A nanobody on the mitoribosomal protein mL53: a case study in recognition

The target is mL53, a protein of the large subunit of the mitochondrial ribosome, here from eutherian mammals; the chain shown may be one domain of it. The binder is a nanobody, a single antibody domain that recognizes its partner mainly through three loops, CDR1, CDR2 and CDR3. No assay was run: the structures, and every effect on binding described below, are predicted by a model. Residues are numbered sequentially along each chain as shown.

Target sequence: MAAALARLGLLSVKQIRVQFCPFEKHVESTRTFLQAVSSEKVRSTNLNCSVIADVRHDGSEPCVDVLFGDGHRLLMRGAHLTAQEMLSAFASHIQARSSESEDKPDAGTGTKRR

Starting nanobody: QVQLQESGGGLVQPGGSLRLSCAASGSLSNLLAMGWYRQPPGKQREWVATIDTYGRLQYADSVKGRFAISRDNAKNTVYLQMNDLKPEDTAVYYCNAVDIPPDSWGQGTQVTVSS

Folding the sequences together gives this model.
Amino acid sequence: MAAALARLGLLSVKQIRVQFCPFEKHVESTRTFLQAVSSEKVRSTNLNCSVIADVRHDGSEPCVDVLFGDGHRLLMRGAHLTAQEMLSAFASHIQARSSESEDKPDAGTGTKRR
Amino acid sequence: QVQLQESGGGLVQPGGSLRLSCAASGSLSNLLAMGWYRQPPGKQREWVATIDTYGRLQYADSVKGRFAISRDNAKNTVYLQMNDLKPEDTAVYYCNAVDIPPDSWGQGTQVTVSS
């Protein structure tokens, strides 16, 4: 999954904040998500993307909060999601933004030829 | 893996001070936070203090103003300075490292506060 993120790249992503209380239940998937987005291959695709590990001790639920460059936010509550589910949702939101900004055969402007 | 070695526990009178140390070794590049938990006799483990990679310090309400957590990055060591100790601070104190791989724990050091 991290390799798929490295291929997509994080250019559309402004900030990823990963929040968890260590030693609470249901935090493993959120911590695995943090591991994937913190890898050097993924981070190198956008050195301006902020990845923040917000370690809490207040009993709050694990959460991933993604801010995209267009202002959209993706909030994932990790208590009931697998790491794969969260990574897939994140990748889909990146792809939607890449597809929207690229020339698509059916919706694009500026295709190679007229 | 991160390995943790605690030291500095002991017996102290009420109002006294101790400094706990926790030396970290191993694969430290993904370390997010280090901190201290304690387990009082017959009670569940409770959080005491944490210092994260951004230098943010967090304390349980029961120790604010009396305990201070600090880090020496050159030695990869975290300290817990415990002042104005009270009998209710009696516990086994555990060092903990929050890491991108699963967490690491020390074996614990006993702190006993009694007359």

The site on the target joins two kinds of surface. Helical residues, among them R31, L34, Q35 and S38, offer charge and polarity with some greasy patches. Beside them, strand residues such as F20, I52, A53 and V55 form a more hydrophobic face, flanked by the loop residues P22, F23 and H57.

In the starting model, binder CDR3 spans both surfaces. Its V98 lies against target F20, P22 and V55, its I100 against L34, Q35 and S38, and its D103 forms a salt bridge with R31. In CDR2, binder Y54 covers target I52, R56 pairs with D54, and T50 hydrogen-bonds to H57. In CDR1, L32 and A33 meet A53 and V55. Framework residues Y37 and W105 rest on F23, and W47 on H57. This nanobody is the first template. Each mutant below is compared with the template of the moment, which is replaced only when a mutant surpasses it.

1. The first mutant carries two substitutions, T53W in CDR2 and V98Y in CDR3. Together they are computed to be unfavorable, and the template stands. T53 had no steady partner on the target, whereas V98 filled a hydrophobic spot at F20, P22 and V55. The model does not settle on a placement for the mutant, so new contacts cannot be read. Two much larger side chains may be hard to fit at once, but the pair leaves their effects unseparated.

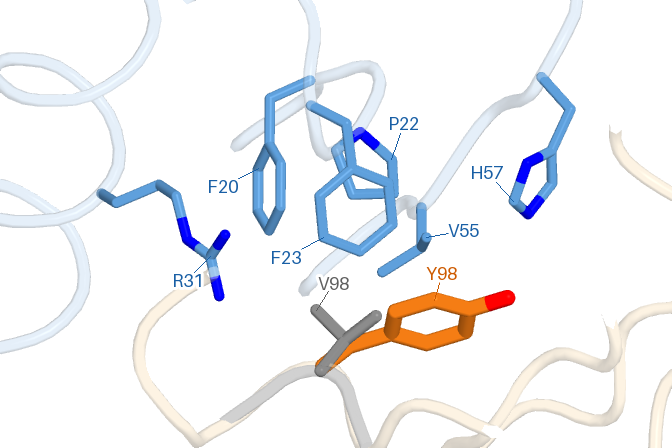
V98Y laid onto the earlier design's pose, with the old side chain gray, the new one orange, and target residues F20, P22, F23, R31, V55 and H57 blue. In every panel, a dashed line is a polar contact in that particular model; the discussion ignores those that don't recur across predictions.

2. S29F, in CDR1, is the only substitution here. It is computed to be unfavorable, and the template is kept. S29 made no steady contact with the target, so nothing specific was given up. The mutant's own pose is uncertain; an exposed aromatic ring without a clear partner is a possible reason.

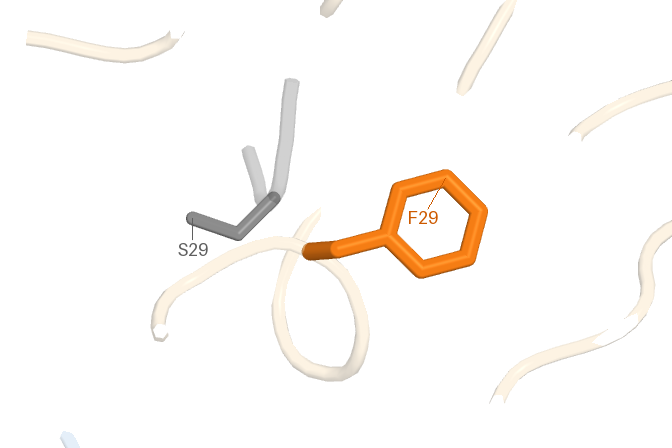
S29F in CDR1, with no target residue close enough to be drawn.

3. Three substitutions are combined: R56A in CDR2, with I100A and D103M in CDR3. The set is computed to be unfavorable, so the template does not change. R56 had paired with target D54 and hydrogen-bonded to the backbone of V55; I100 had covered L34, Q35 and S38; D103 had bridged to R31 and touched F23. The substitutions remove two charges and one bulky side chain, a likely cost, although the uncertain pose does not show which loss matters most.

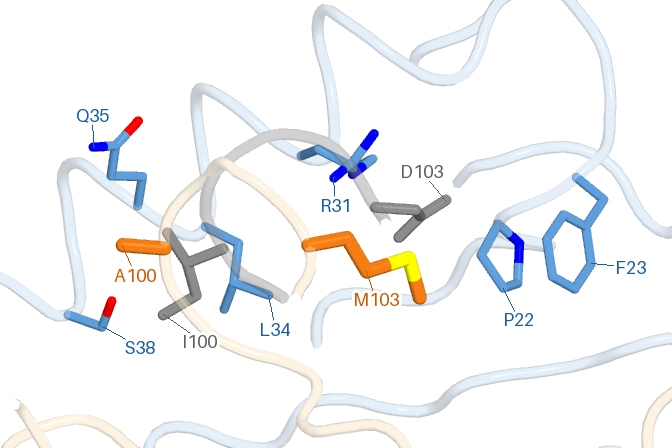
I100A and D103M in CDR3, near target residues P22, F23, R31, L34, Q35 and S38.

4. Y54L, in CDR2, is tested alone. The substitution is computed to be unfavorable, and the template remains. Y54 had lain against target I52. Leucine is also hydrophobic, so greasiness alone seems not to be enough; the loss of tyrosine's ring and hydroxyl may explain the result. The mutant's placement is not reliable enough to show what leucine touches.

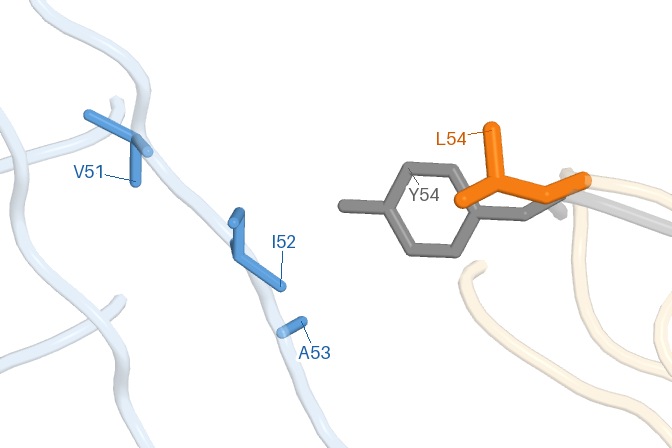
Y54L laid onto the earlier design's pose, near target residues V51, I52 and A53.

5. This mutant joins S29F in CDR1 to V98Y and I100F in CDR3. The combination is computed to be favorable, and it becomes the new template. The binder shifts on the target. F29 now rests on target E40 and R43, Y98 keeps V55 but leaves F20 and P22, and F100 has only slight contact with R31. L32 gains V51 and P102 gains R31, while T50 loses H57 and R56 loses its hydrogen bond to V55. Added aromatic surface may suit the shifted pose. S29F had looked unfavorable alone, so its value appears to depend on its surroundings, and no single substitution can claim the gain.

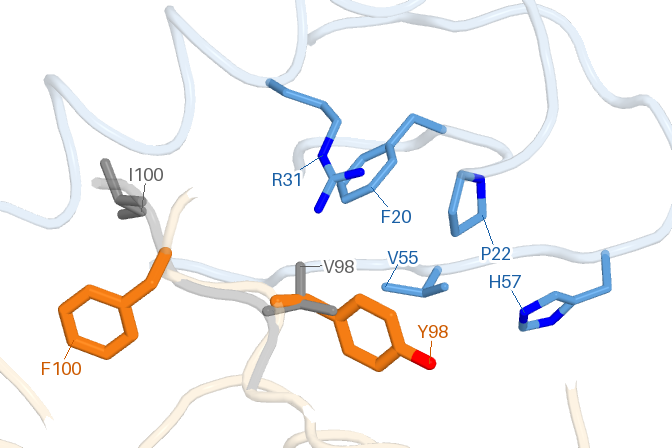
V98Y and I100F, with the old binder laid onto the new pose, near target residues F20, P22, R31, V55 and H57.

6. A33I in CDR1 is combined with Y98L and P102G in CDR3. The trio is computed to be strongly unfavorable and is not carried forward. In the template, A33 lay lightly against target A53 and V55, Y98 against V55, and P102 against R31. The mutant exchanges an aromatic for an aliphatic side chain at 98, enlarges 33 and strips 102 of its side chain. Any of these could disturb the fit; with no dependable pose, they cannot be told apart.

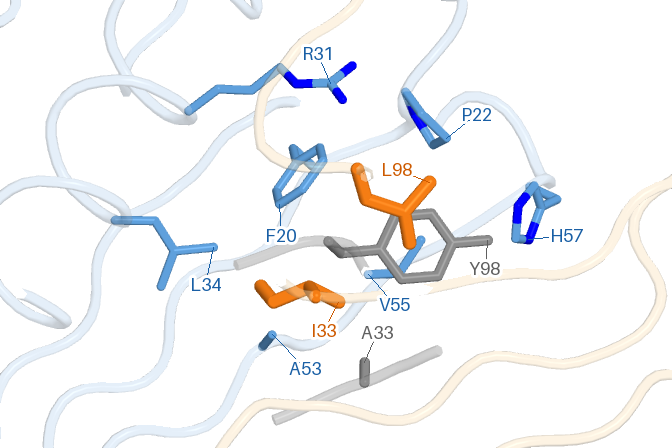
A33I and Y98L, near target residues F20, P22, R31, L34, A53, V55 and H57.

7. L28I, in CDR1, exchanges one aliphatic side chain for its isomer. It is computed to be nearly neutral, and the template is retained. L28 had touched target E40, a contact that I28 does not hold. Elsewhere, T53 gains a hydrogen bond to the backbone of A53 and D99 gains contact with L34. The similar size and polarity of the two side chains fit so small an effect.

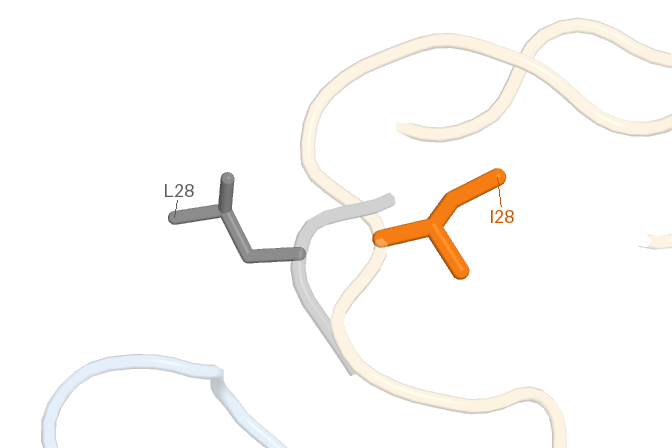
L28I, with the old binder laid onto the new pose and no target residue close enough to be drawn.

8. Two CDR2 substitutions, T50H and R56E, are made together. They are computed to be strongly unfavorable, leaving the template in place. T50 had only light contact with target V55 and H57. The binder's R56 formed a salt bridge with target D54, though the target's own R56, of like charge, sat nearby. R56E turns the attraction to D54 into a likely repulsion, but T50H may contribute as well, and the modelled pose is too unsure to decide.

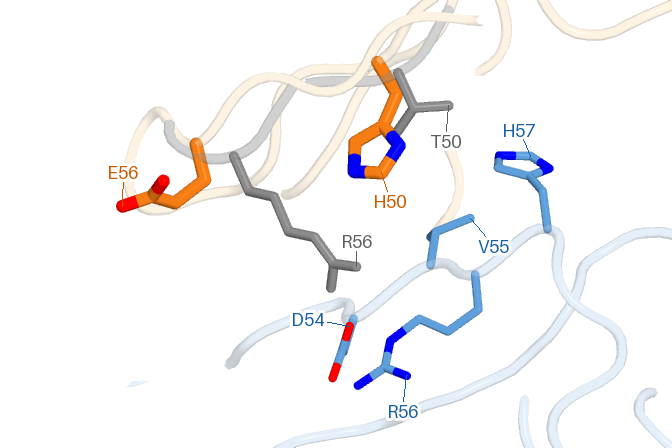
T50H and R56E in CDR2, near target residues D54, V55, R56 and H57.

9. Here T53S in CDR2 accompanies Y98D and P101S in CDR3. The three are computed to be strongly unfavorable, and the template is unchanged. T53 had brushed V51, I52 and A53, Y98 had covered V55, and P101 had rested on Q35. A charged aspartate is a poor expected match for hydrophobic V55, which may account for part of the loss. The other two substitutions are not isolated, and no firm pose emerges.

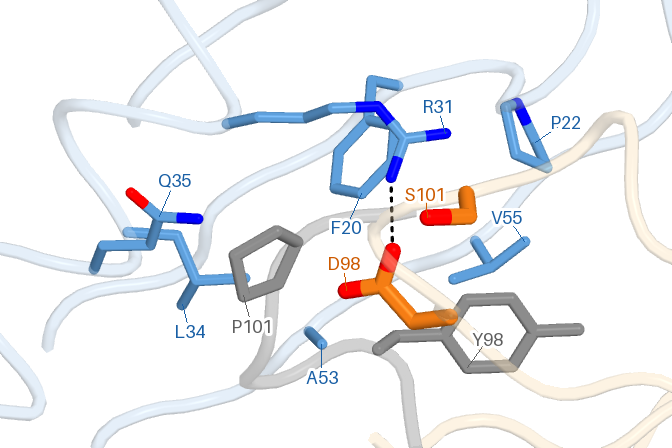
Y98D and P101S in CDR3, near target residues F20, P22, R31, L34, Q35, A53 and V55.

10. This mutant contains L32I in CDR1, Y54L in CDR2 and P102E in CDR3. The set is computed to be strongly unfavorable, so the template holds. L32 had contacted target S38 and V51, Y54 had contacted I52, and P102 had contacted R31. Y54L was already unfavorable by itself in the starting nanobody, so it may contribute again. P102E would bring a negative charge toward R31, yet that potential attraction does not rescue the mutant, whose placement is unclear.

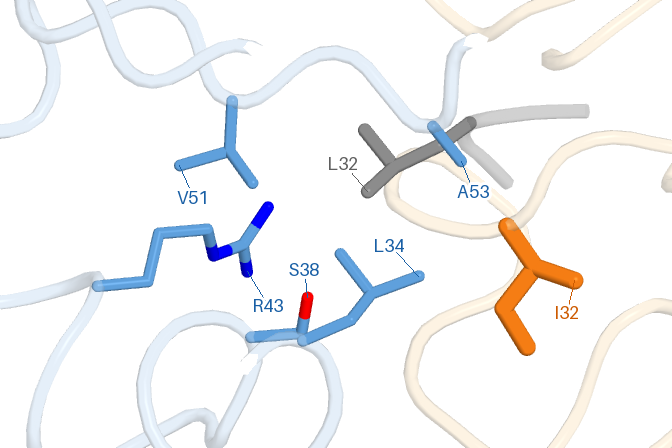
L32I in CDR1, near target residues L34, S38, R43, V51 and A53.

11. Y98A, in CDR3, is the sole substitution. It is computed to be strongly unfavorable, and the template survives. Y98 had lain against target V55; alanine is too small to cover the same area. Because nothing else changes, this mutant isolates the position and suggests that the tyrosine side chain matters a good deal in this template. The pose of the alanine mutant is itself uncertain.

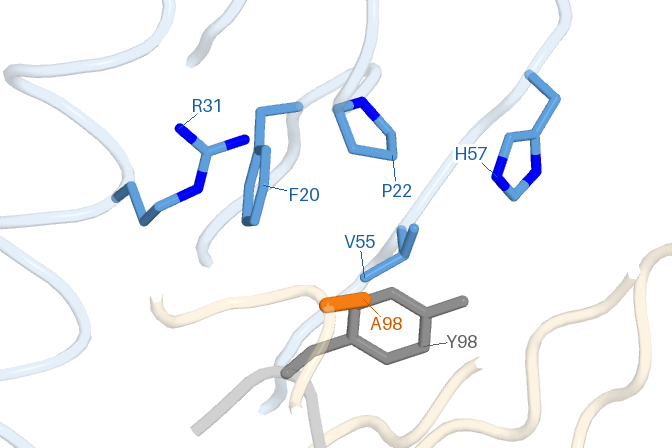
Y98A in CDR3, near target residues F20, P22, R31, V55 and H57.

12. L28I in CDR1 returns, now with P101Y in CDR3. The pair is computed to be favorable, and this mutant becomes the template. I28 again lacks the old contact with E40. Y101 exchanges proline's contact with Q35 for broad contact with target E28 and R31, and its backbone hydrogen-bonds to Q35. T53 gains a hydrogen bond to the backbone of A53, and D103 regains its salt bridge with R31, while P102 leaves R31. L28I alone was nearly neutral in the same template, so P101Y probably brings most of the gain, perhaps through its larger aromatic surface.

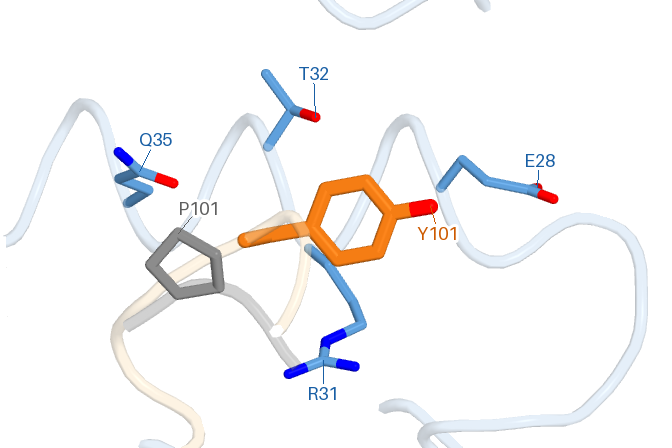
P101Y in CDR3, near target residues E28, R31, T32 and Q35.

13. F29S in CDR1 and Y98A in CDR3 are introduced together. They are computed to be strongly unfavorable, and the template is kept. F29 had rested on target E40 and R43, and Y98 on P22 and V55. Both substitutions exchange an aromatic ring for a small side chain, so lost contact area is a reasonable explanation. Y98A alone was damaging in the previous template; the share due to F29S remains open, since no settled pose is available.

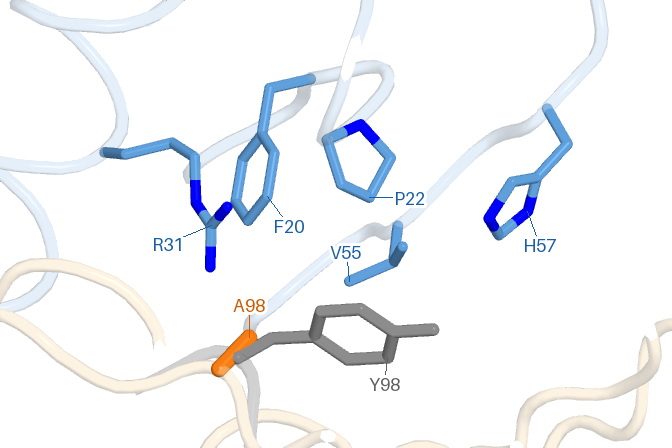
Y98A laid onto the earlier design's pose, near target residues F20, P22, R31, V55 and H57.

14. Y98N and Y101V both fall in CDR3. The double mutant is computed to be strongly unfavorable and is set aside. Y98 had covered P22 and V55, while Y101 had covered E28 and R31 and hydrogen-bonded through its backbone to Q35. Asparagine is polar where the target is hydrophobic, and valine offers less surface than tyrosine. Either change may hurt; the pair does not divide the blame, and the model gives no clear replacement contacts.

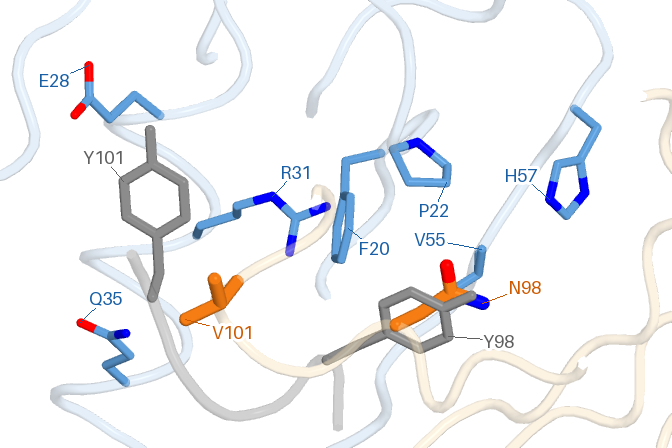
Y98N and Y101V in CDR3, near target residues F20, P22, E28, R31, Q35, V55 and H57.

15. Two more CDR3 substitutions, F100A and D103I, are combined. They are computed to be unfavorable, and the template does not move. This time the contacts can be read. The backbone of residue 100 still hydrogen-bonds to target R31 after the change to alanine. I103 still touches F23 and R31 but can no longer form the salt bridge with R31, and the loss of that charge pairing is a plausible cause. D99 gains L34, while T53 loses its hydrogen bond to A53.

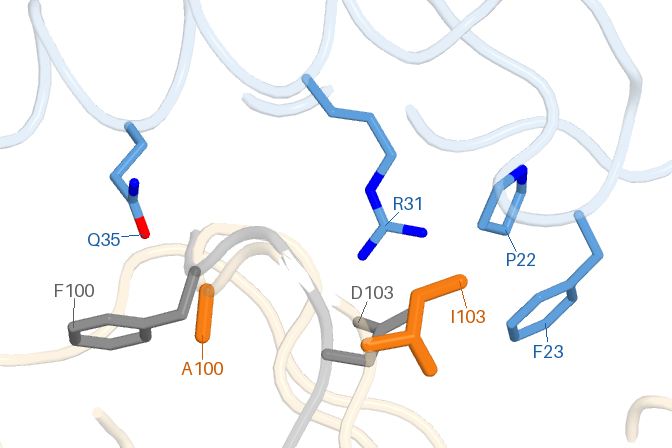
F100A and D103I in CDR3, near target residues P22, F23, R31 and Q35.

16. F29S in CDR1 is joined by Y98V and F100I in CDR3. The trio is computed to be unfavorable, so the template persists. S29 loses E40 and R43. V98 meets F20 and P22 but not V55, and I100 covers Q35 and S38, with its backbone hydrogen bond moving from R31 to Q35. The binder shifts: T50 regains H57 and N96 regains F23, but L32 loses V51 and Y101 loses E28. All three positions return to small or aliphatic side chains, and the recovered contacts do not appear to repay the lost aromatic surface.

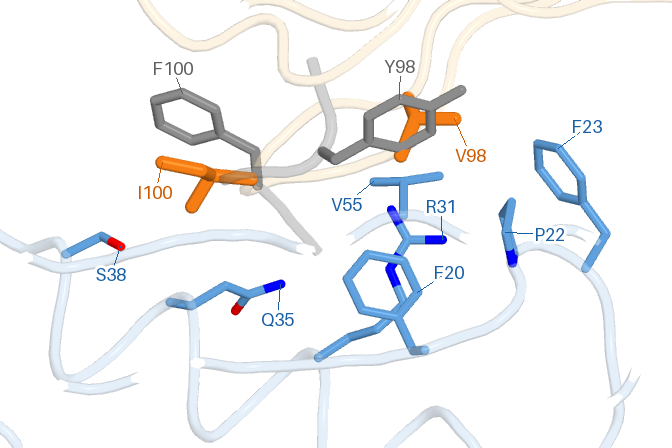
Y98V and F100I in CDR3, near target residues F20, P22, F23, R31, Q35, S38 and V55.

17. N30G in CDR1 is paired with T53W in CDR2. Together they are computed to be favorable, and the mutant replaces the template. N30 had only grazed target R43; G30 makes a backbone hydrogen bond to it, perhaps because glycine has no side chain to keep the loop away. W53 has no steady target contact and gives up T53's contact with I52 and its hydrogen bond to A53. L32 gains S38. The contacts therefore point toward position 30, but neither substitution is tested separately.

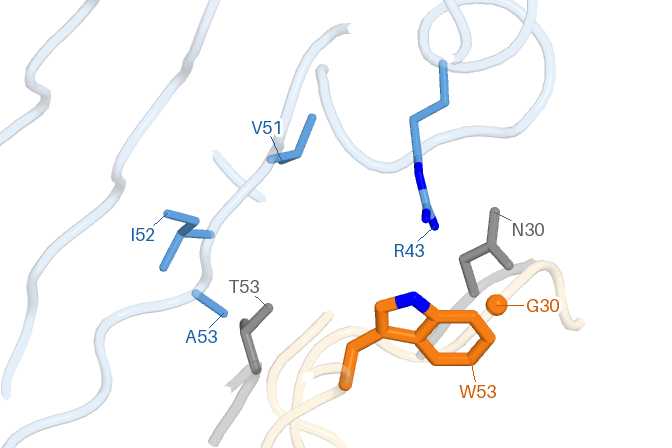
N30G and T53W, near target residues R43, V51, I52 and A53.

18. This mutant combines F29S in CDR1, L57I in CDR2 and Y98A in CDR3. The set is computed to be strongly unfavorable, and the template stays. F29 had covered E40 and R43 and made a backbone hydrogen bond to R43; Y98 had covered P22 and V55; L57 had no steady target contact. The removal of two aromatic side chains from the interface is the likelier cause, but this mutant cannot assign shares, and its pose is unreliable.

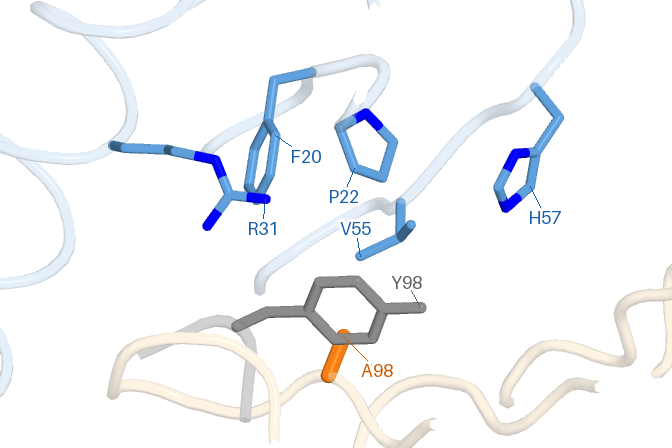
Y98A in CDR3, near target residues F20, P22, R31, V55 and H57.

19. L57I, in CDR2, is now made alone. It is computed to be favorable, and the mutant becomes the template. Neither leucine nor isoleucine at 57 holds a steady contact with the target. Nearby, Y54 gains contact with target S50, while W47 loses its hydrogen bond to H57. These small exchanges do not clearly explain the gain; a subtle effect on the shape of CDR2 is possible but not shown.

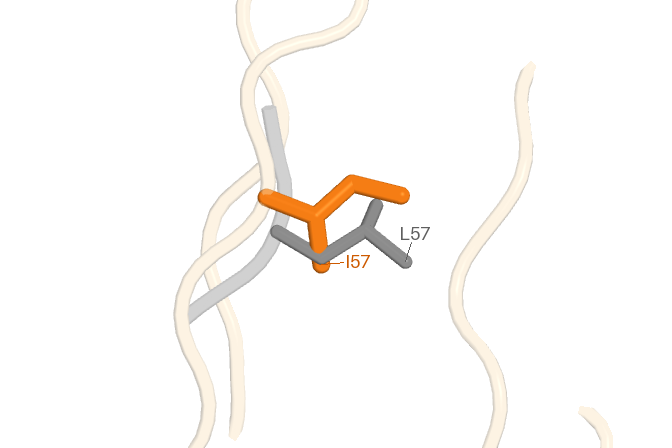
L57I in CDR2, with no target residue close enough to be drawn.

The last mutant is the overall best, and it is computed to be strongly favorable relative to the starting nanobody. It carries L28I, S29F, N30G, T53W, L57I, V98Y, I100F and P101Y, and its modelled interface is confident.

Final nanobody: QVQLQESGGGLVQPGGSLRLSCAASGSIFGLLAMGWYRQPPGKQREWVATIDWYGRIQYADSVKGRFAISRDNAKNTVYLQMNDLKPEDTAVYYCNAYDFYPDSWGQGTQVTVSS

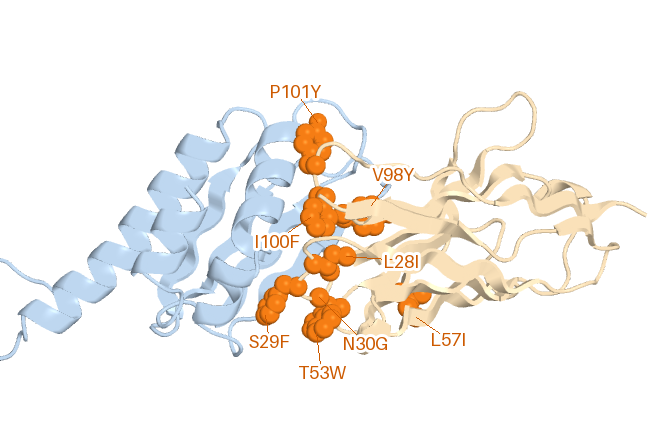
The whole final complex, with the target pale blue, the binder pale orange, and the side chains that differ from the start shown as orange spheres.

What this target wants from a binder, as far as the predictions show, is aromatic surface backed by a few well-placed polar contacts. Position 98 gives the clearest lesson. In the improved templates, the predictions favor tyrosine against target P22 and V55; alanine alone is strongly unfavorable, and mutants containing leucine, valine, aspartate or asparagine there also fare worse. Yet V98Y did not help when paired with T53W in the starting nanobody, so the benefit depends on context.

At position 101, a large aromatic side chain is favored over E28 and R31. At 54, tyrosine is favored over leucine, and in the final model it reaches S50, I52 and the backbone of V51. In CDR1, phenylalanine at 29 appears useful beside E40 and R43, but only with suitable partners, since it was unfavorable alone at the start. Glycine at 30 allows a backbone hydrogen bond to R43, though its benefit is not separated from that of T53W. L32 fits among S38, R43 and V51.

Target R31 favors a negative partner, and D103 supplies it; both mutants that lost this charge fared worse, though always with other changes. Phenylalanine at 100 accompanies the better designs, but its own contribution is unproven. R56 once paired with target D54, yet that bond is not among the final contacts, so its importance is uncertain. Framework residues Y37, W47 and W105 cover F23 and H57 and were never varied, so their value is inferred from contacts alone.

The predictions advise against small or polar side chains at 98, loss of the aromatic ring at 54, and loss of the acid at 103. They also counsel modesty: L57I helped without touching the target, a reminder that contacts do not explain everything.